User: The target is a GIY-YIG nuclease family protein from Rhodohalobacter. The site is mostly helical, with some strand and loop residues, and the binder is an antibody Fv.

Target sequence: MGMKRNRHIYHVYILTNRHHTVLYIGMTGKGLFRIKEHIDKVNPGFIKKYNVNKLIYMERFTEVTDAIAREKQLKKWSRKKKEWLIGKDNPEWENLFLKYTKSN

Starting binder: VH: EVQLVQSGAELKKPGESLKISCKASGYTFTDAFLVWVRQMPGEGLEWMGSIDADDSYKRYSLSFEGRVTFSVDKSTTTAYLQWSSLKVSDSAIYYCARIPISDSRNFALDPWGQGTLVTVSS VL: DIVMTQSPSSLSASVGDRVTITCRASQSIRKNLNWYQQKPGKAPKVLIYAASNLQSGIPSRFSGSGSGSHFTLTISSLQPEDFATYYCQEFLSLYPITFGQGTKVEIK

Predicted starting complex, target first:
Amino acid sequence: MGMKRNRHIYHVYILTNRHHTVLYIGMTGKGLFRIKEHIDKVNPGFIKKYNVNKLIYMERFTEVTDAIAREKQLKKWSRKKKEWLIGKDNPEWENLFLKYTKSN
Amino acid sequence: EVQLVQSGAELKKPGESLKISCKASGYTFTDAFLVWVRQMPGEGLEWMGSIDADDSYKRYSLSFEGRVTFSVDKSTTTAYLQWSSLKVSDSAIYYCARIPISDSRNFALDPWGQGTLVTVSS
Amino acid sequence: DIVMTQSPSSLSASVGDRVTITCRASQSIRKNLNWYQQKPGKAPKVLIYAASNLQSGIPSRFSGSGSGSHFTLTISSLQPEDFATYYCQEFLSLYPITFGQGTKVEIK
């Protein structure tokens, strides 16, 4: 019942490379533009090695346990299901960093 | 033909358990989410939660979390909604419905089951 | 959670009338909105998906429009079989799914 006092925002997100051959699933509580820093902390060099810098999908959560469960689910999904989910809101696979970081 | 066929009406007493079923046919069962919807007498549609038919990942609405359990059986292509202890306030019609995973980019609930009337009275 | 508000809650109209039902979301849901029809004693059925796409098999007198937070369902010429309750439903995240409270359409 004390959950109303502070709402923390968590994101589960999908990144891809330029050629859309890699799908990276992650979760963060540090906001959208800090995703690259978070990935470098958890997997040093990953973004540089795979050029995974396009944000193509994300979901917002207020409970960390829901975000963790969703991240685990998406990591186990087939590529078909991931593409289906991405296509719901981003059929052109546009880079959402350009939209959301401008909106701050 | 894509169909969801639900189990028949139930007349129960408070405190009893209940498991109702939703049998799917005419499509690849694991290429879908199953959704449970409650409709109380004379009232609107209320999302209870959803379950991924492939990996059993589920989300309950806050109103139903801890009060019901969803499950699926891939071998019989059947989804289940279960109460461990019914209350009189659980008297309602319960629908199952499908969100297909397909190339059509149509995310509507289609089809719906015919509904299962649950009556809980002393 | 997203709150979906329909208006009116009920209406009376004559056969042949143009009927408009609105649905407002508490935040932008882009085009992630479906419309359903439910007749008494029956399960709902989809009319419109993704705000404006007519479901296969649904008469062309039904149309949907809108995006963001304001949506409409229009019946261009009401028929006797259109007596029903109509629901909007958002699917922004697929978890949760939220329905509007419904609009009952009655014939005078």

How should I read the comparisons?

Advisor: Every structure and binding outcome here is computed, not measured. Each variant is compared with the reference, the best design so far. Numbering runs sequentially along each chain, without an antibody scheme.

User: Heavy Tyr57 in CDR-H2 rests against target Gln73, while heavy Arg59 grazes target Asp66. Do heavy Y57F and R59G together loosen the binder's hold?

Advisor: Yes, the predicted hold is reduced, and the variant has no reliable pose. Losing the tyrosine hydroxyl could matter, as could the flexibility of glycine, but their effects cannot be separated.

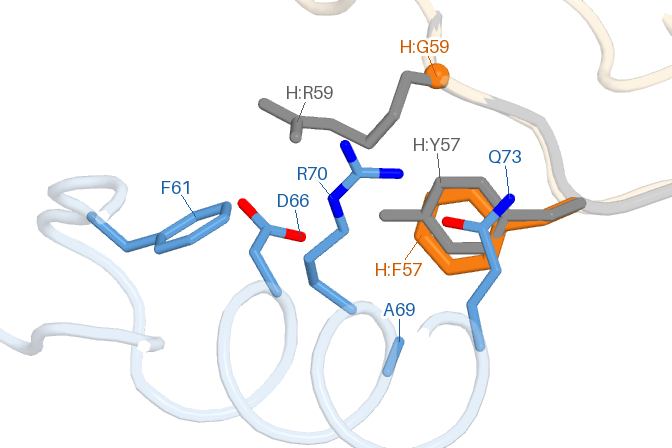
Heavy Y57F and R59G are overlaid on the earlier pose near target Asp66 and Gln73, with old side chains gray, new ones orange and target residues blue. Throughout, dashed lines are the polar contacts of just the one model drawn; the description keeps to bonds found in a majority of the models.

User: Light Phe91 in CDR-L3 lies against target Lys88. With light F91W, should we expect an improvement?

Advisor: No, expect a decline. The binder cannot be placed with confidence. The larger indole may not fit where the phenyl ring meets the lysine.

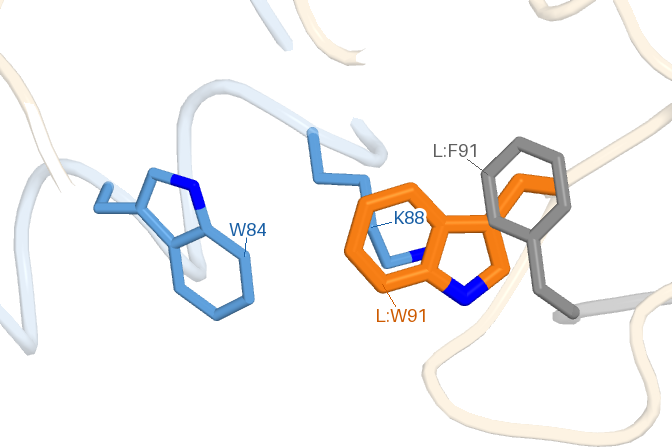
Light F91W is shown with target Trp84 and Lys88.

User: Light Arg30 in CDR-L1 presses against target Asp89 and forms a salt bridge with it. Is the light R30K variant stronger or weaker than the reference?

Advisor: Neither, it is predicted to be about on par, so arginine stays. The lysine loses the Asp89 contacts and sits near the similarly charged target Lys99. Both changes look unfavorable, so the contacts do not explain the tie.

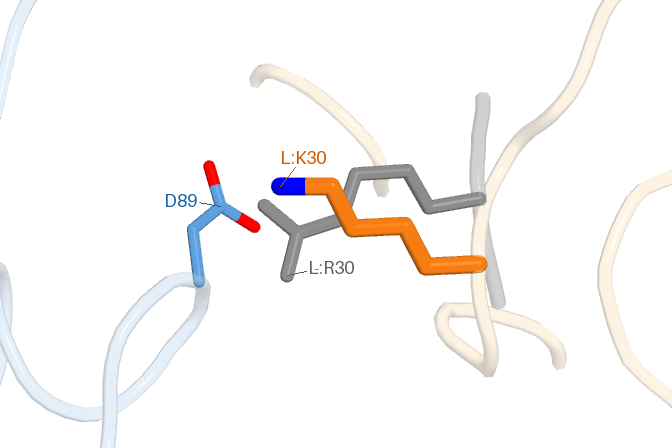
Light R30K is shown with target Asp89.

User: Heavy Ile101 in CDR-H3 touches target Lys81 and Trp84. Does heavy I101R, combined with light R30S at that Asp89 salt bridge, weaken the hold?

Advisor: Yes, the modelled hold weakens, with no dependable pose. Arginine may be repelled by target Lys81, and serine cannot form a salt bridge, so either swap could contribute.

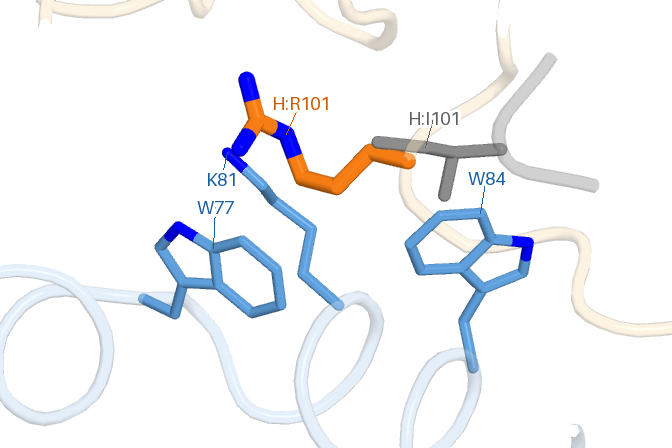
Heavy I101R is overlaid on the earlier pose near target Trp77, Lys81 and Trp84.

User: Heavy Arg105 in CDR-H3 leans on target Pro91. Should heavy R105H improve the binder?

Advisor: No, expect no meaningful change. Histidine settles against target Trp84 and Gly87 instead, apparently trading one contact surface for a comparable one. The reference keeps arginine.

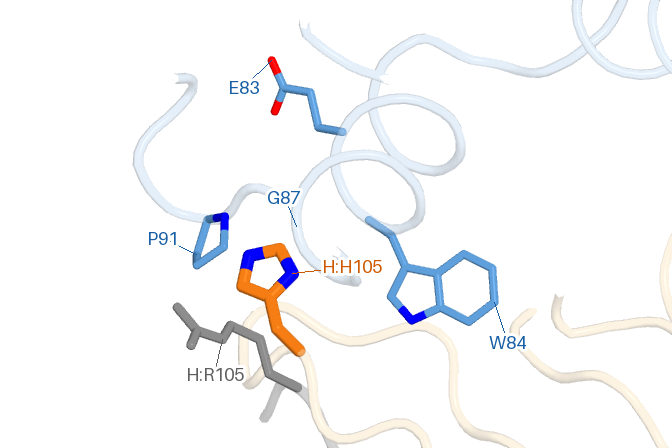
Heavy R105H is shown with target Trp84, Gly87 and Pro91.

User: Heavy Asp31 in CDR-H1 forms a salt bridge with target Lys80. Does heavy D31Y make a stronger or weaker binder?

Advisor: Far weaker, by prediction, and its placement is uncertain. A bulky neutral ring replaces the carboxylate. Since this swap comes alone, it suggests that the position needs a negative charge, has little room for a ring, or both.

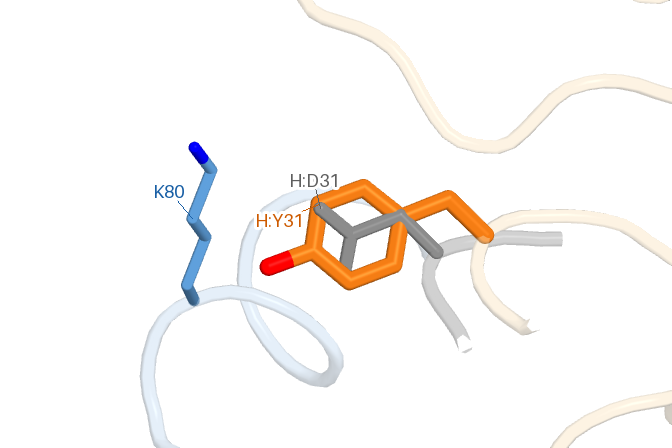
Heavy D31Y is shown with target Lys80.

User: Heavy Y57W and I101H change the residue on target Gln73 and the one on target Lys81 and Trp84. Do they reduce the hold?

Advisor: Yes, the computed hold falls sharply, and no trustworthy pose emerges. Tryptophan may crowd its neighbors, while the more polar histidine may be a poor substitute for isoleucine against the target's indole.

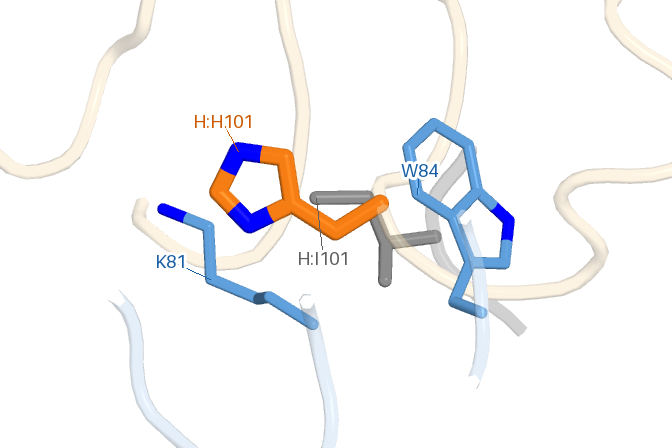
Heavy I101H is overlaid on the earlier pose near target Lys81 and Trp84.

User: Light Leu94 in CDR-L3 also contacts target Trp84. If we pair light L94A with heavy Y57R, opposite target Gln73, should we expect a gain?

Advisor: No, expect a large decline, with the new contacts uncertain. Alanine probably leaves Trp84 less covered, and arginine brings positive charge toward target Arg70 and Lys72. Neither swap can be blamed alone.

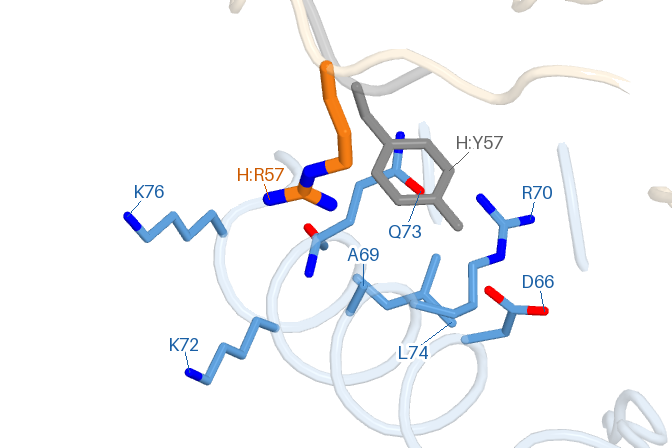
Heavy Y57R is overlaid on the earlier pose near target Arg70, Lys72, Gln73 and Lys76.

User: Light Asn32 in CDR-L1 hydrogen bonds to target Asp89. Is the binder stronger or weaker with light N32G plus heavy Y57N, which replaces the ring on target Gln73?

Advisor: Much weaker in the prediction, with no convincing pose. Glycine has no side chain to make that bond, and asparagine offers less surface than tyrosine, so both chains may lose support. The starting design is still the reference.

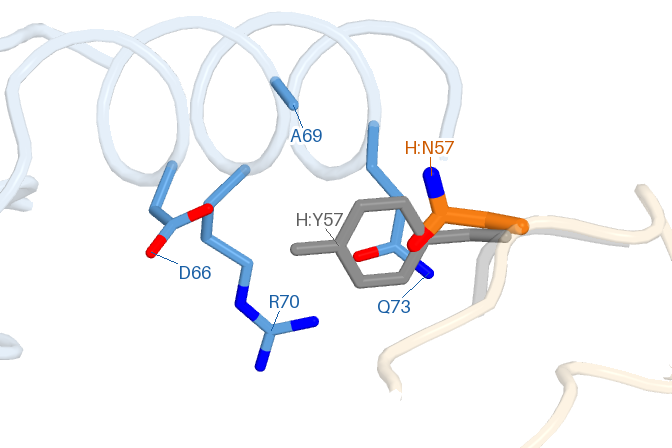
Heavy Y57N is overlaid on the earlier pose near target Ala69, Arg70 and Gln73.

User: Heavy Asp31 pairs with target Lys80, and light Ser93 in CDR-L3 only brushes target Glu59. Do heavy D31E and light S93N loosen the hold?

Advisor: No, the predicted hold becomes firmer, and both swaps enter the reference. Heavy Glu31 keeps the salt bridge. Light Asn93 lies against target Glu59, hydrogen bonds to the backbone of target Arg60, and uses its own backbone to bond with target Arg70. The longer amide plausibly reaches a strand that serine hardly meets, although the glutamate may also contribute.

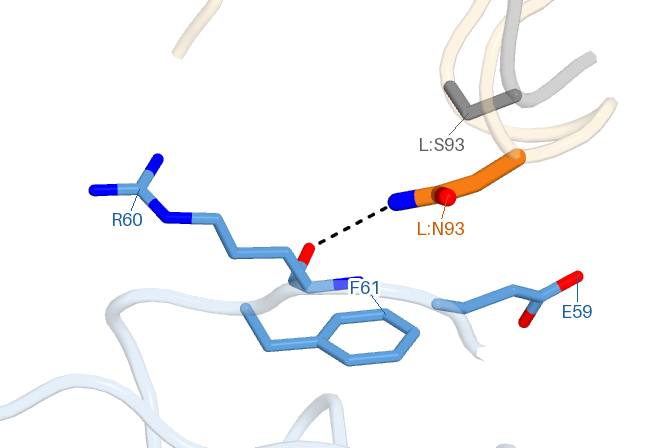
Light S93N is shown with target Glu59, Arg60 and Phe61.

User: Light Tyr95 in CDR-L3 makes only glancing contact with target Asp66. Should we expect light Y95E to help?

Advisor: Yes, improvement is expected, and this becomes the reference. The glutamate merely skims target Gln73. Elsewhere, heavy Arg105 loses a contact with target Gly87, and light Leu94 loses one with target Lys88. These contacts do not explain the gain, though a negative charge may suit such a lysine-rich site.

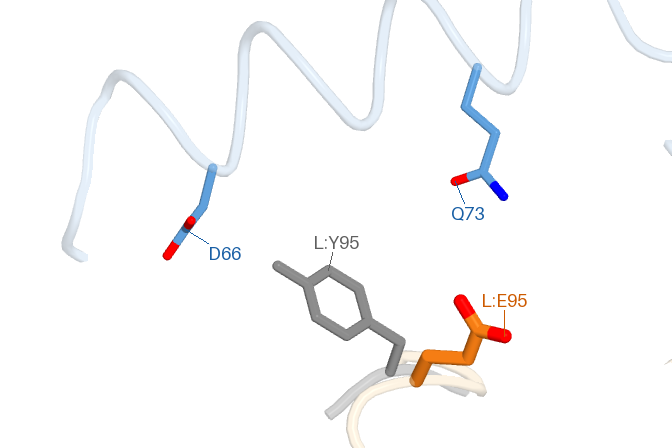
Light Y95E is shown with target Asp66 and Gln73.

User: Heavy Asp52 in CDR-H2 forms a salt bridge with target Lys81, and light Asn93 engages target Glu59, Arg60 and Arg70. Is a variant with heavy D52L and light N93L stronger or weaker?

Advisor: It is predicted to be far weaker and cannot be positioned reliably. Leucine side chains offer neither charge nor hydrogen bonds, so lost polar pairing at either position is a likely cause.

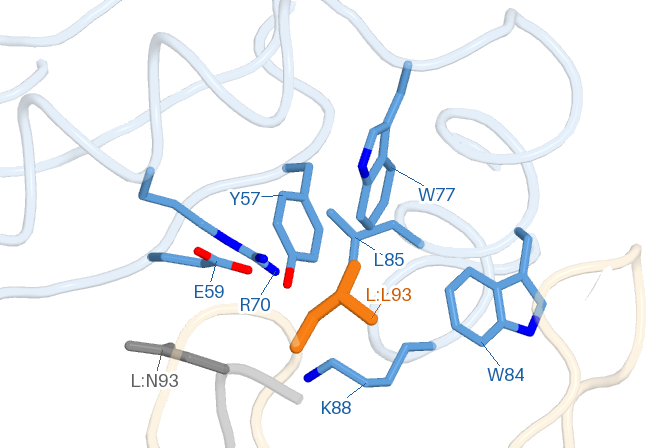
Light N93L is overlaid on the earlier pose near target Glu59, Arg70 and Lys88.

User: Heavy Phe107 in CDR-H3 sits against target Trp84 and Lys88, and the backbone of light Leu92 in CDR-L3 hydrogen bonds to that lysine. Do heavy F107G and light L92H reduce the hold?

Advisor: Yes, the modelled hold is greatly reduced, leaving no credible pose. Removing the ring probably opens a gap in the interface, though the histidine could also disturb its own loop.

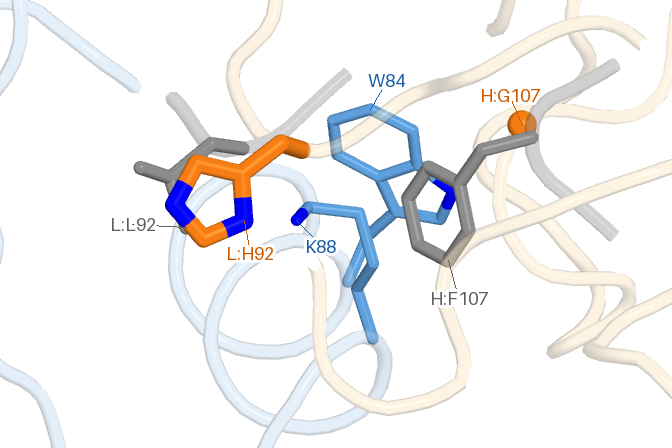
Light L92H and heavy F107G are shown with target Trp84 and Lys88.

User: Light L92M and N93R alter the residue bonded to target Lys88 and its neighbor on target Glu59, Arg60 and Arg70. Should the binder improve?

Advisor: No, expect a decline. Light Met92 keeps the backbone bond, and light Arg93 keeps the asparagine's partners while adding target Phe61. Light Leu94 also regains target Lys88, and light Arg30 is no longer close to that like charge. The contacts look better and do not account for the result. Neither swap is kept.

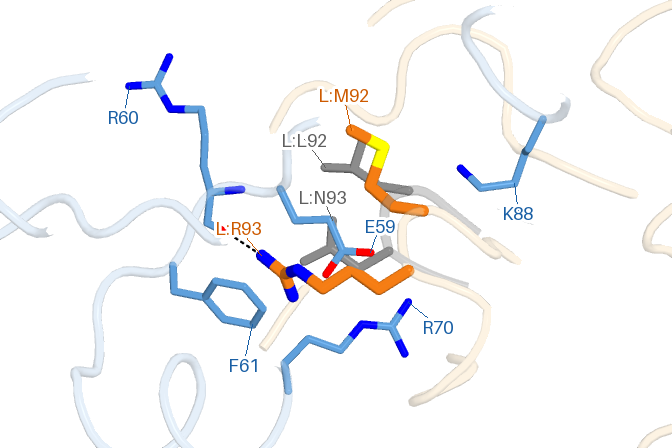
Light N93R and L92M are shown with target Glu59, Arg60, Phe61, Arg70 and Lys88.

User: Heavy E31D restores the original partner of target Lys80, and heavy I101V shortens the residue on target Lys81 and Trp84. Is this variant stronger or weaker than the reference?

Advisor: Weaker, as computed, so the reference stands. Aspartate keeps the salt bridge, while valine retains Trp84 but loses Lys81. That lost packing may be the cost, but the shorter acid could matter too.

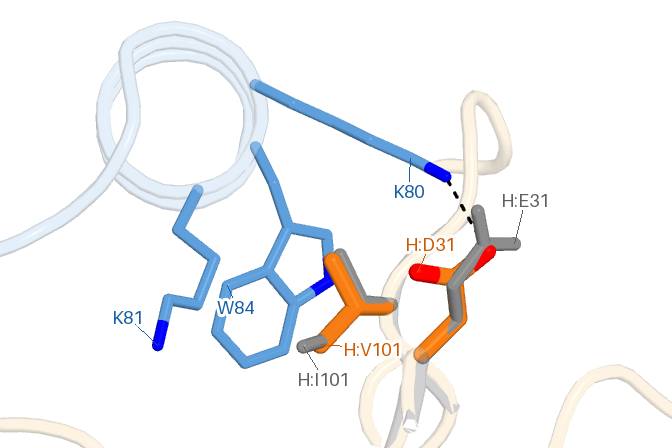
Heavy I101V and E31D are shown with target Lys80, Lys81 and Trp84.

User: Heavy Phe107 meets target Trp84 and Lys88, while light Leu94 now touches target Trp84 and Leu85. Do heavy F107Y and light L94I weaken the hold?

Advisor: No, the predicted hold becomes firmer, and both swaps are kept. Tyrosine preserves the ring contacts and adds hydrogen bonds to the backbone of target Trp84 and Lys88. Isoleucine keeps the leucine's partners and also reaches Lys88. Elsewhere, light Arg30 gains packing against target Asp89, and light Asn32 against target Lys88. The added hydroxyl and the altered branching may both refine the fit.

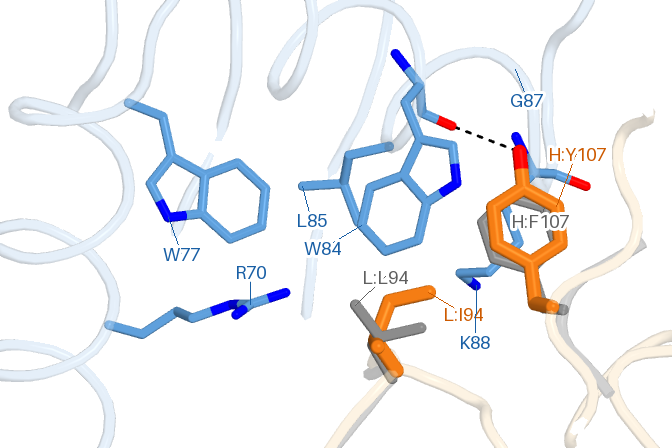
Light L94I and heavy F107Y are shown with target Trp84, Leu85 and Lys88.

User: Which design comes out best overall?

Advisor: The one carrying heavy D31E and F107Y with light S93N, L94I and Y95E. It is predicted to be far better than the start, with moderate confidence in its modelled interface.

Final binder: VH: EVQLVQSGAELKKPGESLKISCKASGYTFTEAFLVWVRQMPGEGLEWMGSIDADDSYKRYSLSFEGRVTFSVDKSTTTAYLQWSSLKVSDSAIYYCARIPISDSRNYALDPWGQGTLVTVSS VL: DIVMTQSPSSLSASVGDRVTITCRASQSIRKNLNWYQQKPGKAPKVLIYAASNLQSGIPSRFSGSGSGSHFTLTISSLQPEDFATYYCQEFLNIEPITFGQGTKVEIK

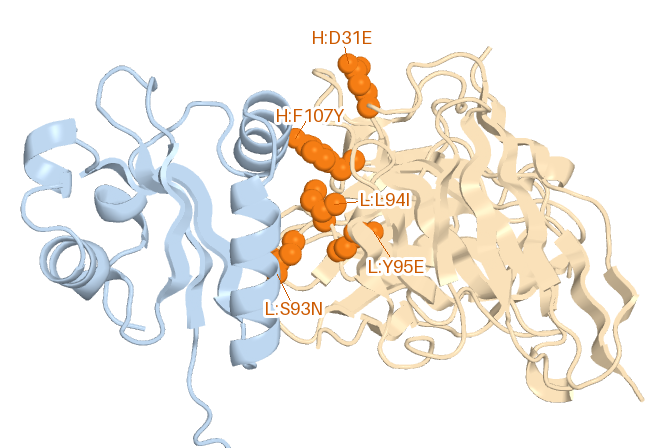
The whole final complex shows the target in pale blue and the binder in pale orange, with side chains that differ from the start as orange spheres.

User: What does this target want from a binder?

Advisor: The predictions favor aromatic and branched hydrophobic side chains around target Trp84, supplied by heavy Phe33, Ile99, Ile101 and Tyr107 and light Ile94. Heavy Tyr107 also bonds to the target backbone and joins light Phe91 against target Lys88.

Around that core, they favor acids facing lysines: heavy Glu31 at target Lys80, and heavy Asp52 and Asp54 at target Lys81. Amides fit at light Asn32, by target Asp89, and light Asn93, by target Glu59, although the latter's bond to target Arg60 is absent from the final model. Glutamate is preferred to tyrosine at light 95 for unclear reasons, while light 30 tolerates lysine and heavy 105 tolerates histidine.

The predictions argue most directly against tyrosine at heavy 31 and tryptophan at light 91. Paired swaps also caution against shrinking the hydrophobic core, making it polar, replacing polar partners with leucine, or changing heavy Tyr57, though none of those effects is isolated. Extra contacts alone do not ensure better predicted binding.